Side-chain changes in a minibinder against an ArsR family regulator

The starting design was a 63-residue minibinder whose two helices, joined by a loop, lay against a mostly helical surface of an ArsR family transcriptional regulator from Rathayibacter. All structures and binding outcomes described here were computed, not measured.

Target sequence: MGMPADPLGFPGEFERAVDVLGNKVRVAVLLRLRKRGPSTPVRLAEQLGVSRISVRKHLLALEKLGIVDVDVPRSETDVRKRHFSINDAALAAVLDTVQTLAADSGDRES

Starting binder sequence: DDDDEKILLNMIDKFDKIFKKIMKRIKENGGNDDFFKKVKLSKEDVEFLKEIVELLQEIVKPQ

Predicted structure:
């Protein structure tokens, strides 16, 4: 029943964090969205020097993971013109997962 | 600013290595509560995770 992003316990949360943070292009997309604000796949691809197809795949994966939101005007169906923006709470939760792992591992000495 | 971004992206390559090690152990153990007993991170890996978290917090901040 947990086909949407249900809590899967810490191992499942870690897998989600890996899906978000474990790809250099995907992280670069997030950085551009943070620094420049909402943007389109074409603009991100130009800024990063990667294909538009690759950027679109990363953006859709991030949307599925809940990390970005898409601004779809009601009269606009061209996905190339959609603006993607960061979901701040979702990204912070991903960071919290990594921070928890680092803290738990640091407490286990010897 | 551009320097901080480059540093973070290079750290993501190292982060990916740590993630792959952890993911391999999760798959070997079925992803259950024993996860913490079988994931051992070196002191260097822990310090790296703390450093990348610090950088990500600066970037994740709204506005």
């Amino acid at each position: 029943m947990g086909m949407p992003a249900d809590p899967l316990g810490f191992p499942g949360e870690f897998e989600r964090a890996v899906d978000v943070l474990g790809n250099k292009v995907r992280v670069a997309v997030l950085l551009r969205l943070r620094k420049r604000g909402p943007s389109t796949p074409v603009r991100l691809a130009e800024q990063l020097g990667v294909s538009r197809i690759s950027v679109r795949k990363h953006l859709l994966a991030l949307e599925k993971l809940g990390i970005v939101d898409v601004d779809v005007p009601r009269s606009e169906t061209d996905v190339r013109k959609r603006h993607f923006s960061i979901n701040d709470a979702a990204l912070a939760a991903v960071l919290d997962t990594v921070q928890t792992l680092a803290a738990d591992s640091g407490d286990r000495e010897s | 600013d551009d320097d901080d971004e480059k540093i973070l992206l290079n750290m993501i390559d190292k982060f990916d290595k740590i993630f792959k090690k952890i993911m391999k152990r999760i798959k070997e153990n079925g992803g259950n509560d024993d996860f913490f007993k079988k994931v051992k991170l070196s002191k260097e890996d822990v310090e790296f995770l703390k450093e990348i978290v610090e950088l990500l917090q600066e970037i994740v901040k709204p506005q």

Along the binder's first helix, L8, L9 and I12 covered the stretch from target K24 to L31, while F19 lay among target F14, A17, V18, L21 and G22. In the loop, F36 touched target F10. The second helix ran from target S105 back toward L91. Below, target residues are always labelled as such, and all others belong to the binder. Each mutant was built from and compared with the reference, the best design up to that point.

What E5D produced, in the prediction, was essentially unaltered binding. In the first helix, E5 had rested against target L31 and formed a salt bridge with target R32. The shorter aspartate kept the leucine contact and paired with target K35 instead, so one charge pair apparently substituted for another. The starting design remained the reference.

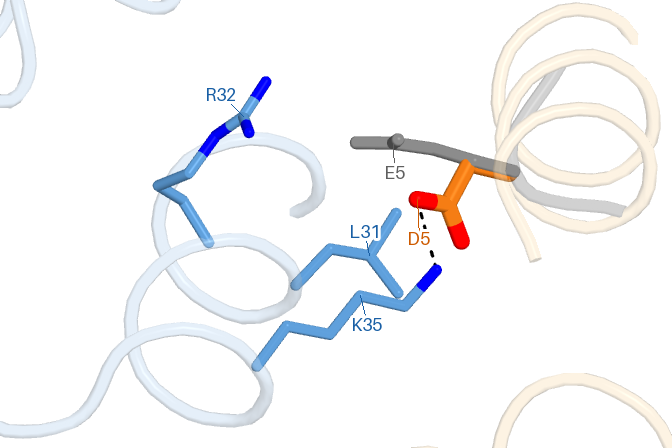
E5D is shown with the old side chain in gray, the new one in orange, and target L31, R32 and K35 in blue. In every panel, a dashed line is a polar contact in that particular model; the text goes by what most predictions agree on, which may be fewer bonds.

The mutant combining V60L and K61I was predicted to bind more strongly than the reference. At the end of the second helix, L60 kept valine's contact with target L91 and its backbone hydrogen bond to target R34, and also reached target L30 and L31. K61 had only grazed target R34, whereas I61 settled against target L91, A92 and L95. Fuller coverage of this nonpolar patch probably helped, although neither change could be credited separately. Both were carried forward.

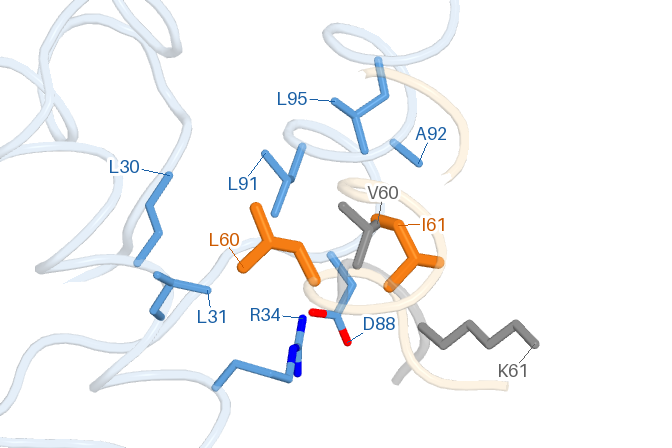
V60L and K61I are shown with target L30, L31, R34, D88, L91, A92 and L95.

For L56M, binding was expected to be stronger than the reference's. In the second helix, methionine met target L21 and L95 just as leucine had. Elsewhere, M23 gained target F14, while I12 lost target L21 and F35 lost target P11. The flexible, unbranched side chain may have fitted better, but the contacts alone did not explain the gain. L56M was kept.

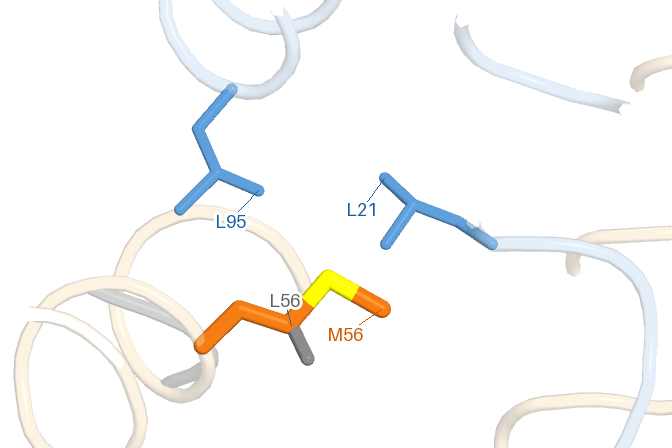
L56M is shown beside target L21 and L95.

The binder carrying V46I roughly matched the reference in modelled binding. Both side chains lay against target A102 and S105 from the second helix, so isoleucine's extra carbon found no new partner. Valine stayed.

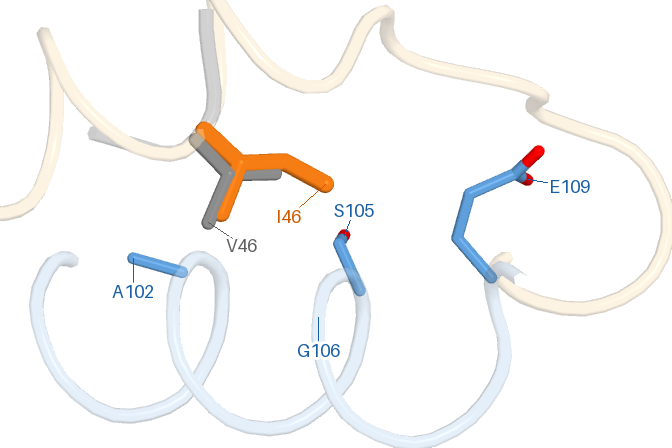
V46I is shown with target A102, S105, G106 and E109.

In a word, the prediction for V53S was better. Valine in the second helix had leaned on target V98, whereas the small, polar serine only brushed target V98, Q99 and A102. F19 and I22 gained target L101 and K20 gained target V18, though Q57 lost target L95 and both L60 and I61 lost target L91. Removing bulk may have allowed the helices to settle differently. This mutant became the reference.

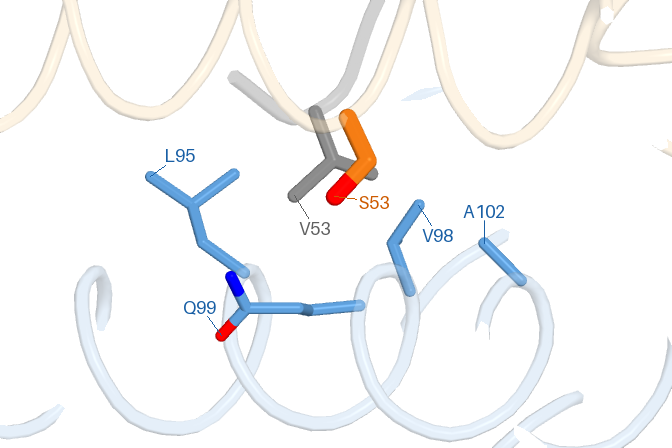
V53S is shown with target L95, V98, Q99 and A102.

Following I12W and F36Q together, predicted affinity fell sharply. I12 had touched target G22, N23, K24 and V27. Tryptophan kept the latter pair and met target L21, hydrogen bonding to its backbone, while nearby L8 lost target V27. In the loop, Q36 retained target D104 and a backbone hydrogen bond to target R108 but gave up target F10. Crowding at position 12, the lost aromatic contact, or both could have been responsible. Both changes were discarded.

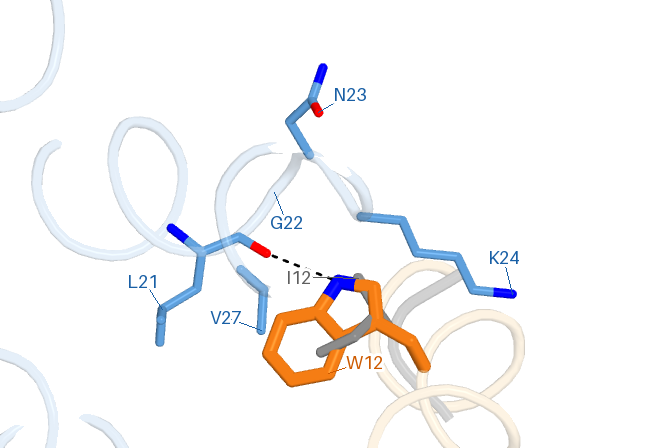
I12W is shown with target L21, G22, N23, K24 and V27.

What F15L and I22T jointly produced was tighter computed binding. In the first helix, F15 had contacted target L21, G22 and V98, while the smaller leucine merely skimmed target L21. Position 22 switched from target L101 to target F14. Around them, F19 traded target V98 and L101 for target L21, M56 reached target V98, and L41 reached target S105. Smaller side chains may again have let their neighbors fit better, but the separate contributions were unknown. The pair entered the reference.

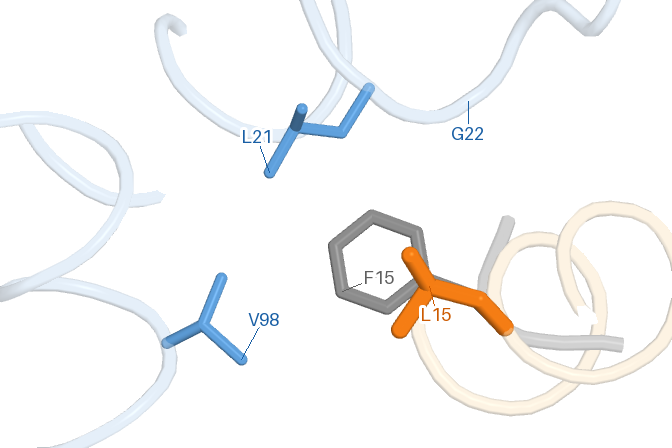
F15L is shown with target L21, G22 and V98.

When the D33E mutant was assessed, it was predicted to bind about as strongly as the reference. Neither acidic residue made lasting contact with the target from this loop position, which probably explained the indifference despite some added contacts elsewhere. The change was not kept.

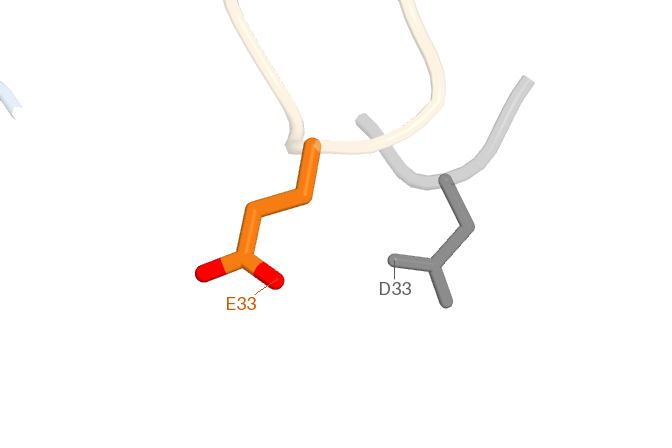
D33E is shown with the old binder laid onto the new pose and no target residue close enough to draw.

For the mutant with E5I and F36I, binding was expected to be weaker than the reference's. I5 still touched target L31 but carried no negative charge near the basic target R32 and K35. F36 had lain against target F10, T100 and D104, and I36 exchanged these for target L101. Either the lost charge or the altered loop packing might have mattered. The reference stood.

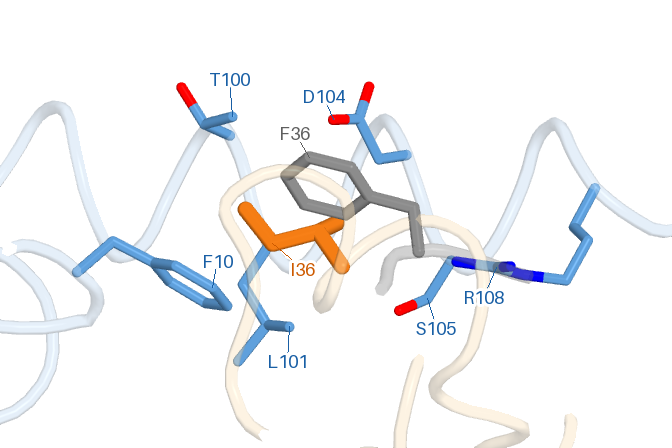
F36I is shown with target F10, T100, L101, D104, S105 and R108.

The binder carrying G31M and D33E performed about as well as the reference in predicted binding. Neither loop position had previously held on to the target. M31 now reached target P7, F10 and P11, and E33 came just within reach of target P7. The added nonpolar contact brought no evident benefit, perhaps because holding a flexible loop in place carries its own cost. Neither change was adopted.

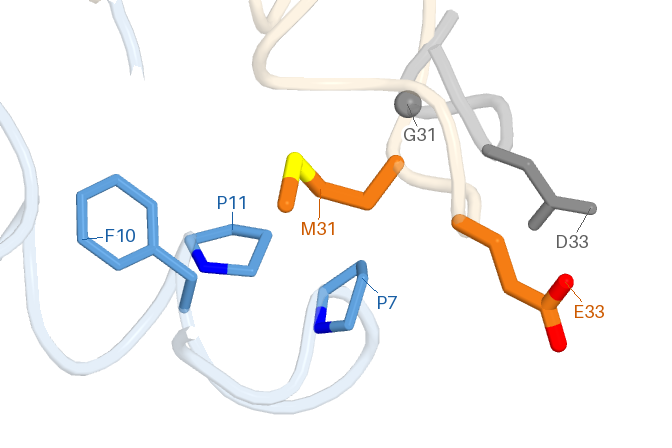
G31M and D33E are shown with target P7, F10 and P11.

Summed up briefly, the prediction for F19I with L60N was far worse. F19 had nestled among target F14, V18, L21 and G22, and L60 had covered target L30 and L31 while its backbone bonded to target R34. The mutant could not be placed reliably on the target, so its contacts were unknown. Removing an aromatic ring from one nonpolar patch and bringing a polar amide to another plausibly undermined the interface, though the blame could not be divided. Both changes were dropped.

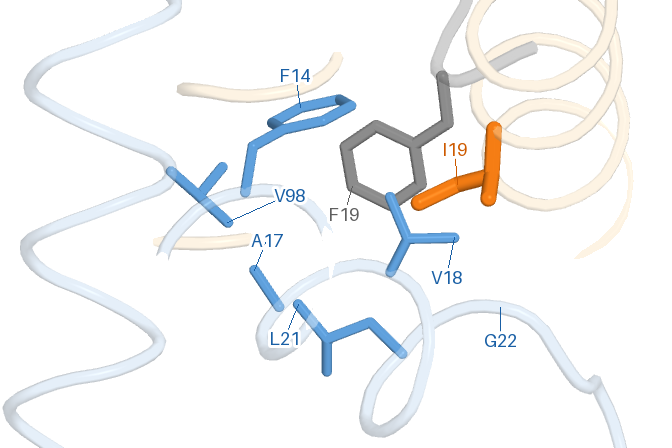
F19I is shown with target F14, A17, V18, L21, G22 and V98.

After I12F and F36W, computed affinity decreased relative to the reference. F12 kept target V27 but exchanged target N23 and K24 for target L21. W36 retained target F10 and D104, lost target T100, and spread onto target L101, S105 and R108. As in the mutant containing I12W, L8 lost target V27 and D16 lost target G22. That repetition suggested that an aromatic side chain at position 12 disturbed its neighbors, although neither mutant isolated the effect. The reference was unchanged.

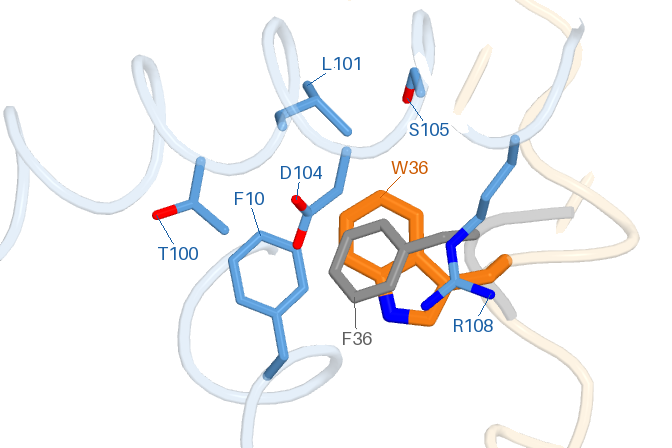
F36W is shown with target F10, T100, L101, D104, S105 and R108.

What N32T yielded in the model was much the same binding. Asparagine in the loop had no stable partner, whereas threonine touched target P11. This small peripheral contact seemed to add little, and N32 stayed.

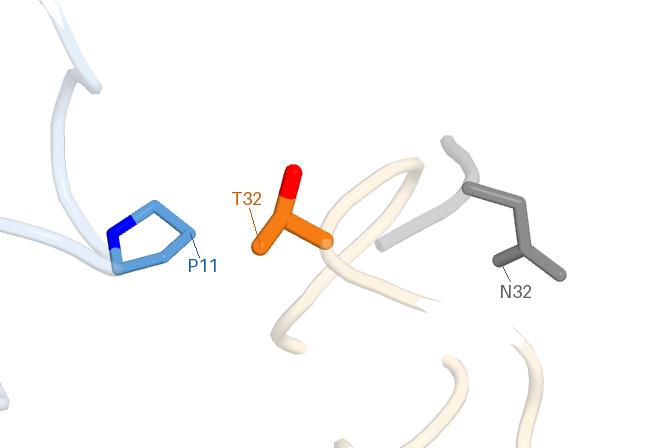
N32T is shown near target P11, with the old binder laid onto the new pose.

The N10L mutant was computed to bind about as strongly as the reference. N10, in the first helix, had made only glancing contact with target K24, and leucine found no steady partner. D13 gained a salt bridge with target K24, but the new nonpolar side chain apparently had nothing to bury itself against. It was set aside.

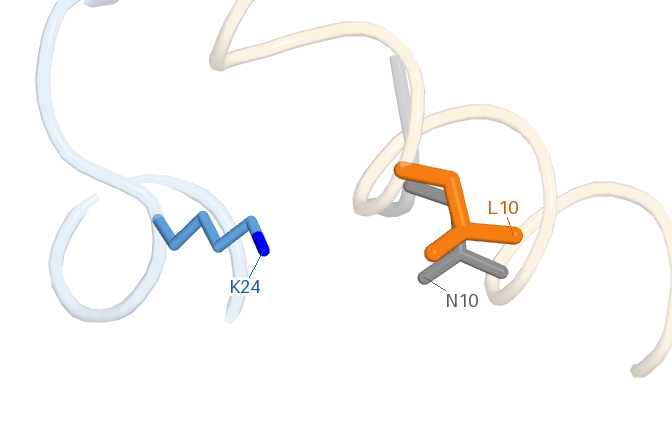
N10L is shown with target K24.

For D2E with V39A, binding was expected to be on par with the reference's. At the start of the first helix, glutamate lost the salt bridge that D2 had made with target K35. In the loop, V39 had lightly touched target L101 and S105, and alanine grazed only the former. Neither the salt bridge nor these faint contacts appeared essential. The pair was not carried forward.

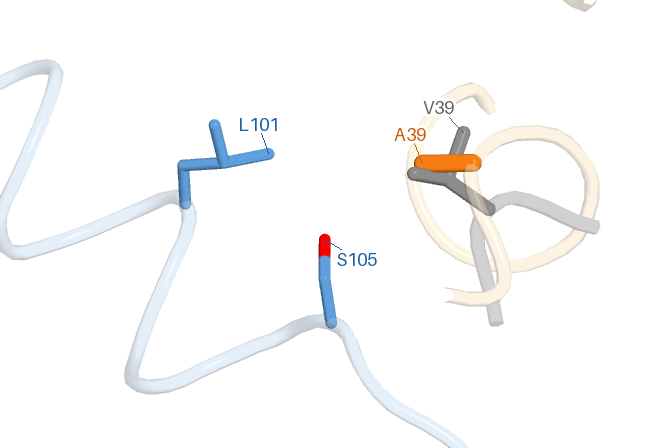
V39A is shown with target L101 and S105.

The binder carrying E5P and F19K fell far short of the reference in predicted binding. P5 kept the contact with target L31, although proline can distort a helix. K19 retained target V18 and formed a salt bridge with target D19, but abandoned target F14, L21 and G22. M23 and I26 also lost target F14. A charge pair was probably a poor substitute for this nonpolar cluster, though proline may have shared responsibility. Neither change was kept.

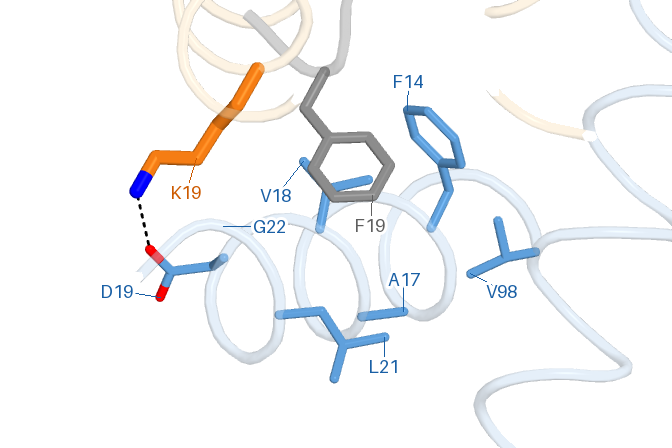
F19K is shown with target F14, A17, V18, D19, L21, G22 and V98.

In a word, the computed effect of K40F was neutral. The loop lysine had scarcely reached target E109, and phenylalanine made no persistent contact, so its ring presumably had little to contribute. K40 remained.

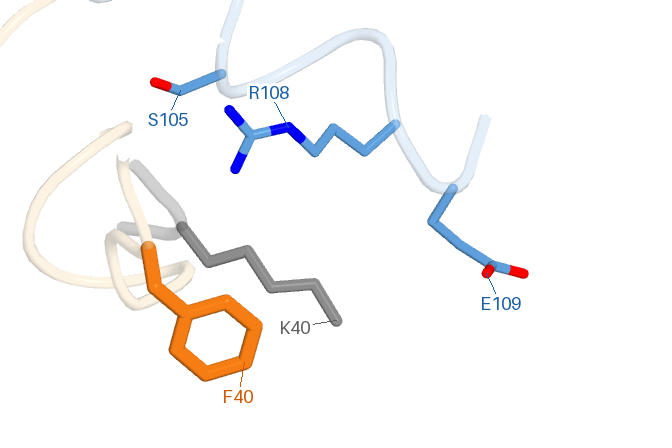
K40F is shown with target S105, R108 and E109.

Following F36L, predicted affinity was roughly maintained. Leucine kept target D104 but let go of target F10 and T100, while F19 gained target V98. This single change indicated that the ring at position 36 was dispensable, so its loss alone was an unlikely explanation for the earlier setbacks. It did not establish that glutamine, isoleucine or tryptophan was harmless there. The reference retained F36.

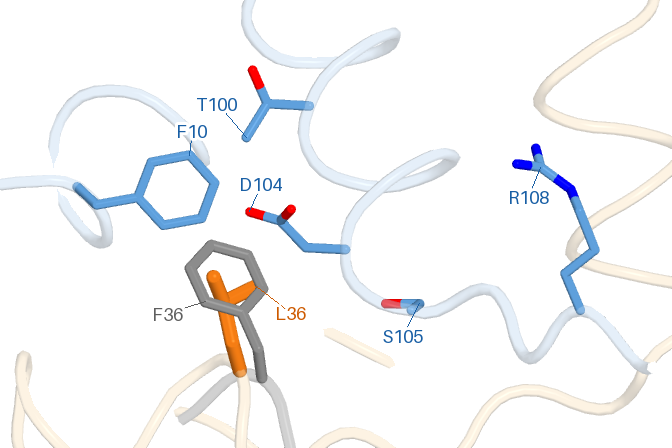
F36L is shown with target F10, T100, D104, S105 and R108.

What I59T produced was little difference in predicted binding. Near the end of the second helix, isoleucine had rested on target L31, while threonine only brushed target L31 and R34. Elsewhere, F19 gained target V98 and F36 lost target F10. With L8, L9 and L60 also covering target L31, the isoleucine may have been redundant. The change was not adopted.

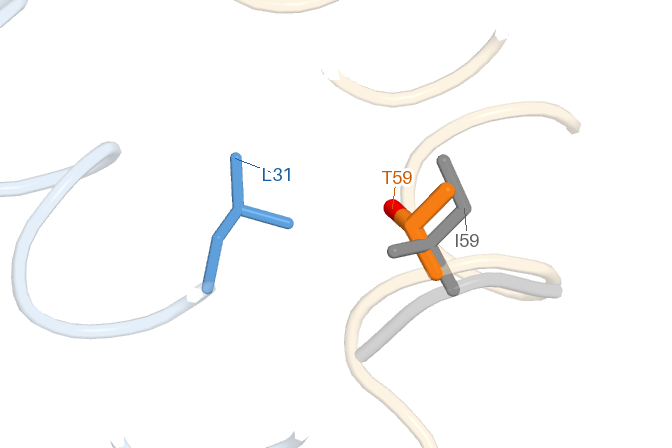
I59T is shown beside target L31.

The best design overall carried F15L, I22T, V53S, L56M, V60L and K61I. It was predicted to bind far better than the starting design, with a confidently modelled interface.

Final binder sequence: DDDDEKILLNMIDKLDKIFKKTMKRIKENGGNDDFFKKVKLSKEDVEFLKEISELMQEILIPQ

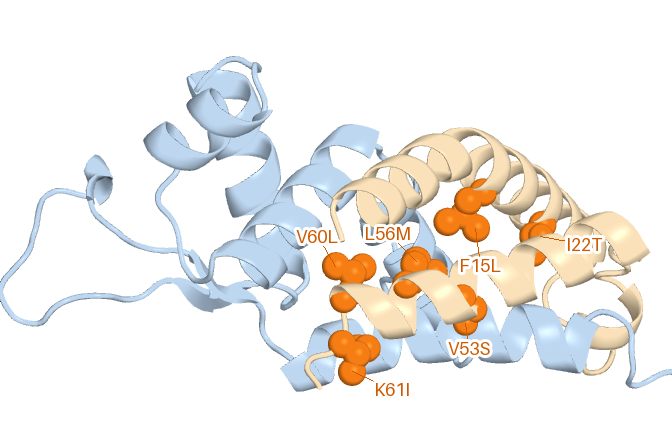
The final complex is shown with the target in pale blue, the binder in pale orange, and side chains that differ from the start as orange spheres.

Against this target, the predictions favored a largely nonpolar interface with well-placed bulk. On the first helix, that meant aromatic F19 against target F14, V18, L21 and G22, supported by M23 and I26, with aliphatic L8, L9 and I12 around target V27. On the second helix and tail, it meant flexible M56 against target L21, L95 and V98, L60 against target L30 and L31, and I61 against target A92 and L95. Smaller side chains were favored at position 53 and, as a pair, at positions 15 and 22.

The predictions argued against aromatic residues at position 12, replacing F19 with isoleucine or lysine, asparagine at position 60, and isoleucine or proline at position 5, although each warning came from paired changes. At position 36, phenylalanine or leucine was the supported choice. Extra loop contacts and rearranged peripheral salt bridges offered little, and the predicted gains came from adjusting how the two helices and the tail fitted the target's nonpolar surface.